# Substitutions in a minibinder against a Hymenobacter TonB domain protein

The target is a TonB C-terminal domain-containing protein from Hymenobacter.

Target sequence: MKHFLLLCLLCCSLIAPAQKLRKTDTASGMMEKGTKVGVWEYYAYTRDGSQVITQKYDHSARKLLFFRPFDDVTYPVRTPPGAWARARVTHPVFFIGGDSELAVYMSKLNYPAAAQSQNVQGRVMVTITVDTLGHASNQQVLLGIGSGCDEEALRVARNLPDEWIPARIGSRAVESKIDLPFTFRLQGR

Starting binder sequence: MDIEERLKEQLKDLVEEEELEKLIEEIKEDLDAGKVPDIVAKAKEGRVKVIILPKGGLFSYVIIKLN

Folding the sequences together gives this model.
Amino acid sequence: MKHFLLLCLLCCSLIAPAQKLRKTDTASGMMEKGTKVGVWEYYAYTRDGSQVITQKYDHSARKLLFFRPFDDVTYPVRTPPGAWARARVTHPVFFIGGDSELAVYMSKLNYPAAAQSQNVQGRVMVTITVDTLGHASNQQVLLGIGSGCDEEALRVARNLPDEWIPARIGSRAVESKIDLPFTFRLQGR
Amino acid sequence: MDIEERLKEQLKDLVEEEELEKLIEEIKEDLDAGKVPDIVAKAKEGRVKVIILPKGGLFSYVIIKLN
Repeated sequence: MKHFLLLCLLCCSLIAPAQKLRKTDTASGMMEKGTKVGVWEYYAYTRDGSQVITQKYDHSARKLLFFRPFDDVTYPVRTPPGAWARARVTHPVFFIGGDSELAVYMSKLNYPAAAQSQNVQGRVMVTITVDTLGHASNQQVLLGIGSGCDEEALRVARNLPDEWIPARIGSRAVESKIDLPFTFRLQGR
Repeated sequence: MDIEERLKEQLKDLVEEEELEKLIEEIKEDLDAGKVPDIVAKAKEGRVKVIILPKGGLFSYVIIKLN
């Protein structure tokens, strides 16, 4: 009876989900069943190769714990239903994990055949609205390059994960418009 | 170890040495010219895409395995 109960407890422990450390050049934290849990650190690098923490995010509490300030953090913002106005924020809009995490998704562009055949390349600028809960909407092309690239940039922008952290003025979240650059570069150019 | 050498360390197991040296030189040329590197290169298995995002004196980067 005692050995059976001990064996059952050990079997239950072996079945329970285990957290795994994941450490890469861009991030460090714990995983559980393919999901980020607890506090994660996200990294960028200086030109001389020194690692710098750019963001700490608690994925279990869904809370930003640390970020590095950017210069010139002024956006079109509002508290709905109020009007849009440019304001300096005390907390900018972030993608959870920062630019490296966002780049993974933004890089999934399908180069349009028309753009390839016409040697069209350049940058499509897409604006998005990030609401006070961190949800993106109203994706629009501000500056396009044509040949199907604008539509492709919009497709990718509309399919980005809802992993945004809203801007804040003081303790209050504000709705913001931000600009996302999508680069189309022909290989071998 | 600058950013190019750090990238070379991260890529050495994914990219053959000749292609790796070429890739790192392209990255260096783009960075020195003030461009944003976004380069696809042949890998040992499939391809890799390397993106480097210069911002505020810092470099975010991502390495993506492609088929």

Every structure and every effect on binding described here is predicted by computer, not measured.

1. The first variant is E4D/D30A/L53F/G57I. In the starting binder, Glu4 and Asp30 form salt bridges with target Arg47 and Arg185 respectively, Leu53 rests on target Asp99, and Gly57 makes little contact. Predicted binding is weaker, so the starting design stays. Phe53 spreads across target Asp99, Ser100 and Ala103, but both salt bridges disappear, as does one from binder Asp32 to target Arg47. The lost charge pairs probably outweigh the added packing.

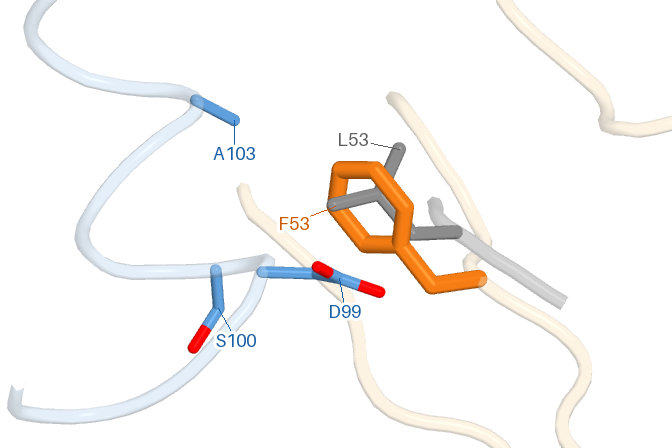
L53F beside target Asp99, Ser100 and Ala103, with the old side chain gray, the new one orange and target residues blue. The close-ups each come from a single predicted structure, whose polar contacts are dashed; the discussion ignores those that don't recur across predictions.

2. S60N enlarges a serine in the binder's third strand that only grazes target Ala44, Asp99 and Ser100. The result is weaker predicted binding, and Ser60 is retained. Asn60 settles against target Ser100 and no contact is lost, so the contacts leave the decline unexplained.

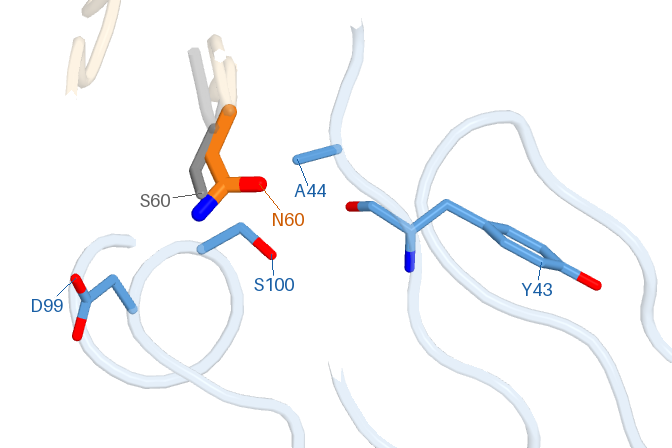
S60N with target Tyr43, Ala44, Asp99 and Ser100.

3. I3F changes the binder's first helix, where Ile3 leans on target Tyr45 and shares a backbone hydrogen bond with target Arg47. Predicted binding is stronger, making this the best design so far. Phe3 keeps both interactions and also lies against that arginine, while binder Glu4 and Tyr61 gain packing with target Arg47 and Thr26 respectively. A broad aromatic ring plausibly suits the flat faces of tyrosine and arginine better than a branched side chain does.

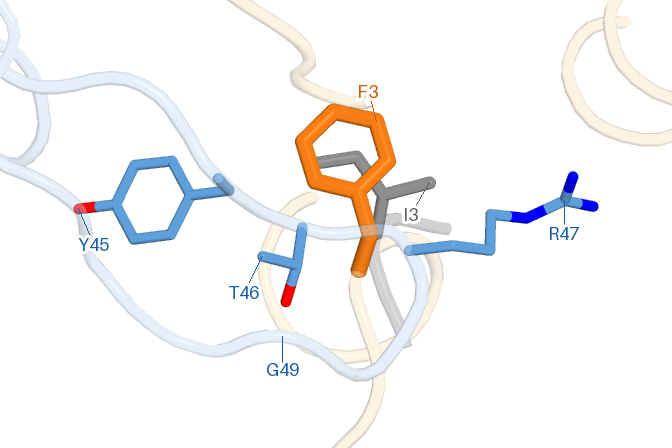
I3F among target Tyr45, Thr46, Arg47 and Gly49.

4. With Phe3 carried forward, K28E reverses the charge of a second-helix lysine at the fringe of target Arg47. Predicted binding is about the same, and Lys28 stays. Glu28 remains peripheral, and binder Glu4 and Asp32 lose their salt bridges to the arginine. Another acid nearby apparently adds little, and those bridges may be individually modest contributors.

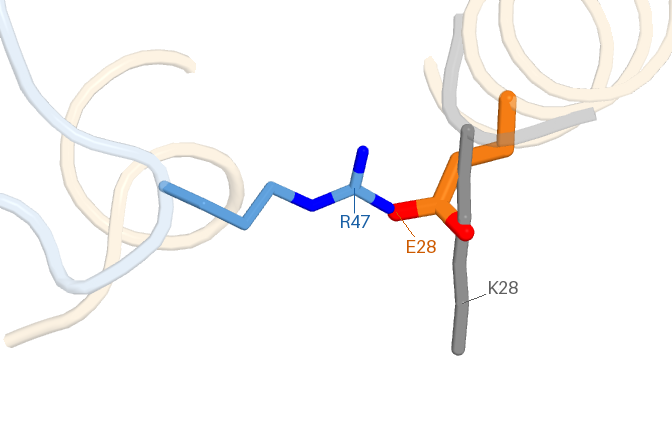
K28E near target Arg47.

5. Y61S replaces a third-strand tyrosine that hydrogen-bonds to target Asp25 and lies across target Thr26 and Tyr45. Predicted binding becomes far weaker, and the variant is dropped. Ser61 scarcely reaches Thr26, the binder shifts, and its Phe3 and Glu4 lose contact with target Tyr45 and Arg47 respectively. The large ring probably helps seat the first helix as well as making its own contacts.

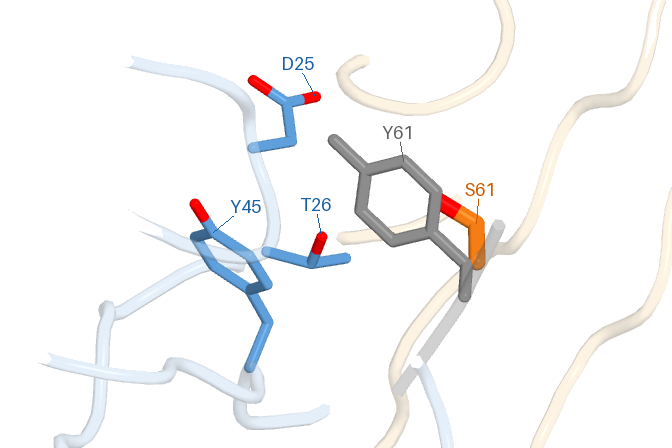
Y61S with target Asp25, Thr26 and Tyr45.

6. Next comes F3I/R6Y/D30Q/I64W. Binder Phe3 and Arg6 both touch target Tyr45, Arg6 pairs with target Asp25, Asp30 pairs with target Arg185, and Ile64 skims target Ser107. Predicted binding is far weaker than for the best design so far, which stands. Tyr6 makes little contact and Gln30 offers a hydrogen bond in place of a salt bridge, although Trp64 gains target Ser107 and Lys108. Undoing I3F likely explains some of the loss, and the two missing charge pairs may add to it.

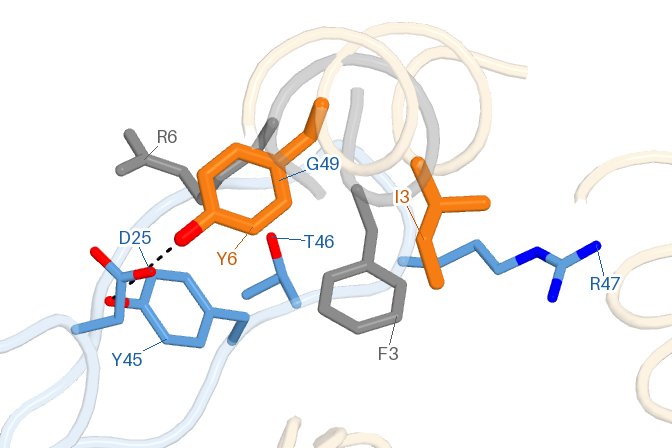
F3I/R6Y with target Asp25, Tyr45 and Arg47.

7. D38P/V40A/F59D/Y61F alters two binder strands. Asp38 and Val40 make backbone hydrogen bonds with target Gln187, Phe59 covers target Thr46 and Arg47, and Tyr61 meets target Asp25, Thr26 and Tyr45. The combination gives much weaker predicted binding and is set aside. Asp59 gains a salt bridge to target Arg47, but Pro38 loses its hydrogen bond, Phe61 hardly touches the target, and binder Phe3 loses its packing. An aromatic ring alone may be insufficient at position 61, though the accompanying substitutions cloud that inference.

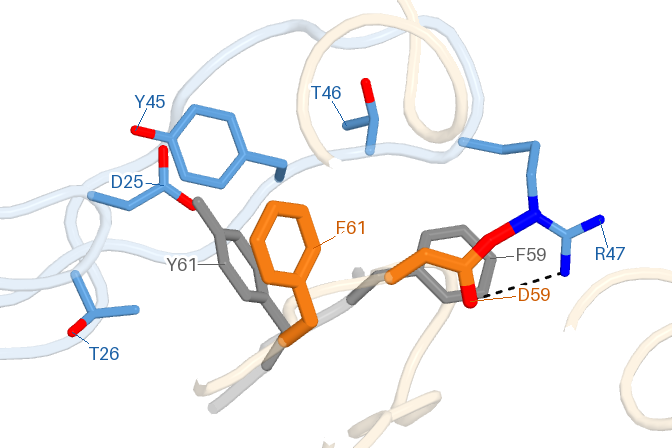
F59D/Y61F with target Asp25, Thr26, Tyr45, Thr46 and Arg47.

8. In R6K/D38P/R47K/L58E, the replaced Leu58 nestles among target Ala44, Thr46, Val52 and Arg68. Binder Arg6 engages target Asp25 and Tyr45, Asp38 bonds to target Gln187, and the binder's own Arg47 has no lasting target contact. Predicted binding is far weaker, so nothing is kept. Glu58 leaves its patch, Lys6 loses both partners, and Pro38 touches target Thr183 instead. Putting a charge on the largely nonpolar patch around target Val52 is a likely cost, though it is not tested alone.

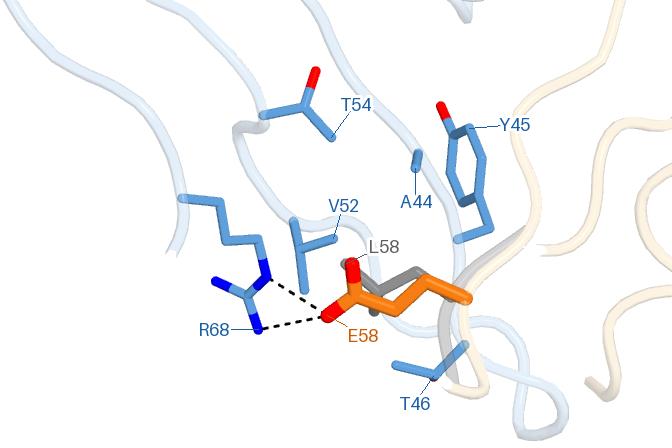
L58E with target Ala44, Thr46, Val52 and Arg68.

9. I39L reshapes a first-strand residue that only brushes target Arg185 and Gln187. Predicted binding is essentially unchanged, and Ile39 remains. Leu39 makes the same faint contacts, as might be expected when similar hydrophobic residues trade places at the edge of an interface.

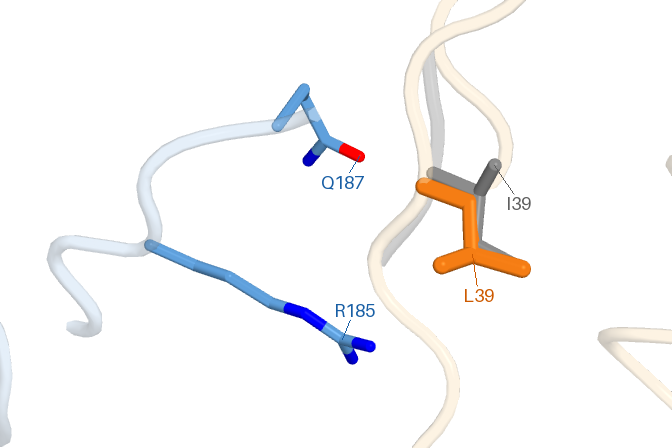
I39L near target Arg185 and Gln187.

10. K28E/D32E/I51S/L58Y changes binder Asp32, which pairs with target Arg47, and Leu58 on the target's Val52 patch, along with the peripheral Lys28 and Ile51. Predicted binding comes out weaker, and the variant is discarded. Glu32 and Ser51 hold no steady contact, and binder Glu4 also lets go of target Arg47. Tyr58 keeps target Ala44, Val52 and Arg68 but loses Thr46, so a poorer fit there may compound the lost salt bridges.

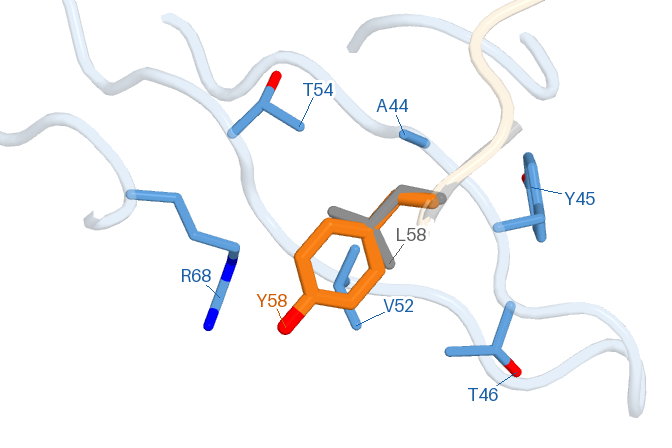
L58Y with target Ala44, Thr46, Val52 and Arg68.

11. E4W/K28R/F59Y/Y61T replaces binder Glu4, Lys28 and Phe59, all around target Arg47, plus Tyr61 on target Thr26 and Tyr45. Weaker predicted binding leaves the best design so far in place. Tyr59 adds a hydrogen bond to target Arg47, but Trp4 cannot form the salt bridge and Arg28 brings a like charge close. Thr61 makes little contact, and binder Phe3 slips off target Tyr45. The resemblance to Y61S suggests that the missing ring contributes.

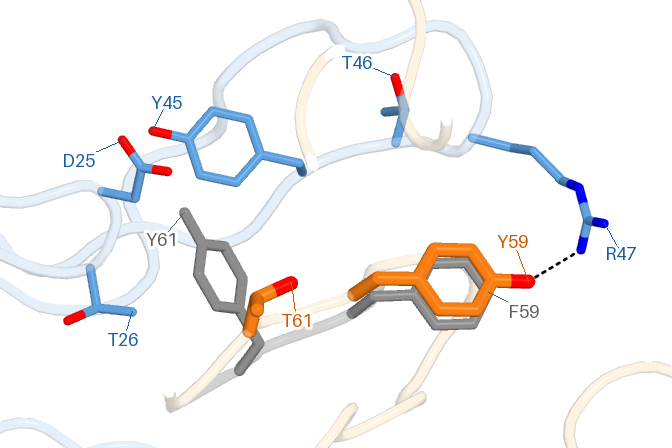
F59Y/Y61T with target Asp25, Thr26, Tyr45, Thr46 and Arg47.

12. Y61R puts a long, positive side chain where the binder's tyrosine meets target Asp25, Thr26 and Tyr45. Binding is predicted to be far weaker, so Tyr61 stays. Arg61 touches Tyr45 but forms no salt bridge with Asp25, and binder Phe3 and Glu4 again lose contacts. A flexible chain seems a poor stand-in for the rigid ring, even with an opposite charge nearby.

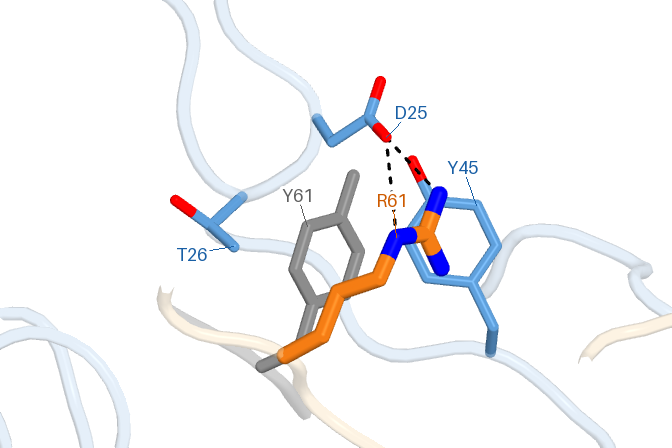
Y61R with target Asp25, Thr26 and Tyr45.

13. Y61Q offers a neutral amide to the same three target residues. Predicted binding is much weaker here too, and the substitution is rejected. Gln61 retains only target Tyr45, while binder Arg6 trades its salt bridge with target Asp25 for a hydrogen bond to the backbone of target Gly49. All three single substitutions at position 61 give up packing on target Thr26, suggesting that spanning Thr26 and Tyr45 together matters.

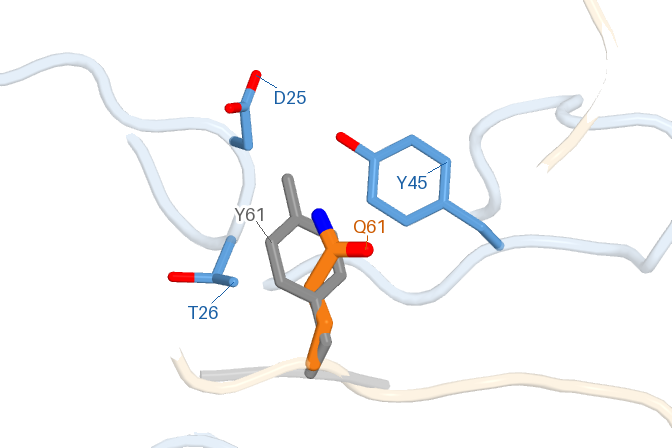
Y61Q with target Asp25, Thr26 and Tyr45.

14. D2T/F59Y/V62H/I64A mostly concerns the binder's third strand. Beforehand, Asp2 touches target Asp48, Phe59 covers target Thr46 and Arg47, Val62 meets target Val104, and Ile64 grazes target Ser107. Predicted binding is stronger, and all four substitutions enter the best design so far. Thr2 eases away from target Asp48, Tyr59 preserves the old contacts, and His62 reaches both Ala103 and Val104 on the target helix, while Ala64 stays marginal. Relief of repulsion between two acids or broader helix coverage could be responsible, but neither is isolated. Binder Arg6 and Tyr61 lose their polar bonds to target Asp25, so these appear dispensable.

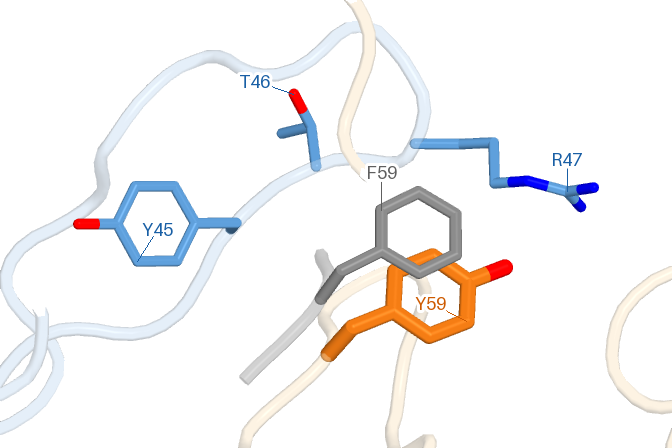
F59Y with target Tyr45, Thr46 and Arg47.

15. L53M changes a second-strand leucine that now lies against target Asp99, Ala103 and Met106. Predicted binding holds about level, and Leu53 is kept. Met53 retains the first two contacts but loses Met106. Elsewhere, acids in the binder's second helix switch from target Arg185 to Arg189, so gains and losses may cancel.

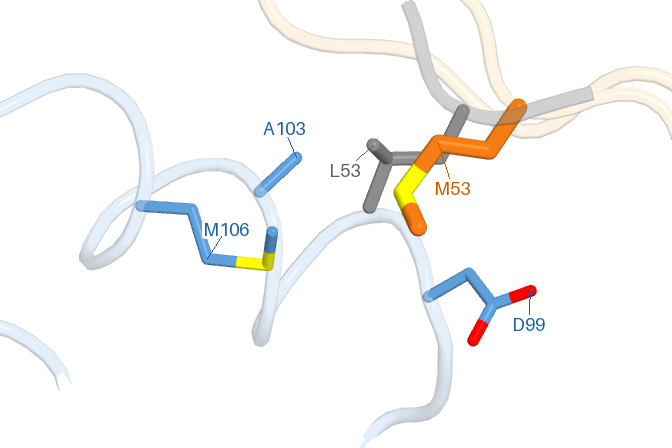
L53M with target Asp99, Ala103 and Met106.

The best design overall is variant 14, carrying D2T/I3F/F59Y/V62H/I64A. Its predicted binding is far stronger than that of the starting design, and its interface is modelled with confidence.

Final binder sequence: MTFEERLKEQLKDLVEEEELEKLIEEIKEDLDAGKVPDIVAKAKEGRVKVIILPKGGLYSYHIAKLN

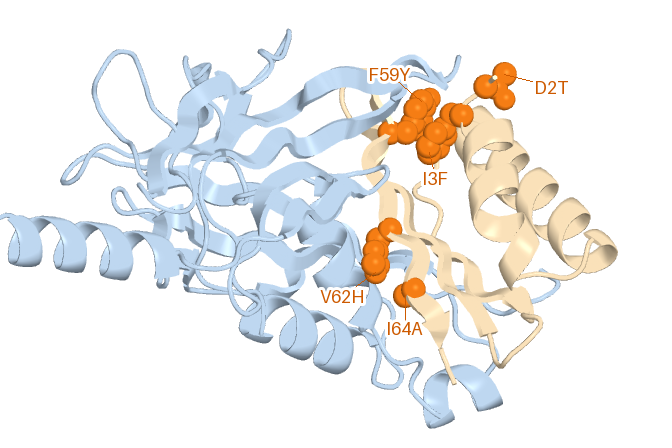
The final complex, with the target pale blue, the binder pale orange and side chains that differ from the start as orange spheres.

The predictions favor a binder that surrounds target Tyr45, Thr46 and Arg47 with aromatic rings. The clearest preferences are phenylalanine over isoleucine at binder position 3, and tyrosine at 61 to span target Thr26 and Tyr45. Evidence from combined substitutions supports phenylalanine or tyrosine at 59, whose backbone pairs with target Tyr45, along with arginine at 6 and leucine at 58 for the target's Val52 patch. Against the target helix, leucine or methionine serves at 53. Histidine at 62 and threonine at 2 are favored only as part of a group.

Acids at binder positions 4, 30 and 32 complement target Arg47 and Arg185 and seem worth keeping, although not every salt bridge is essential. The predictions argue against asparagine at 60, probably against a charge at 58, and most firmly against replacing Tyr61.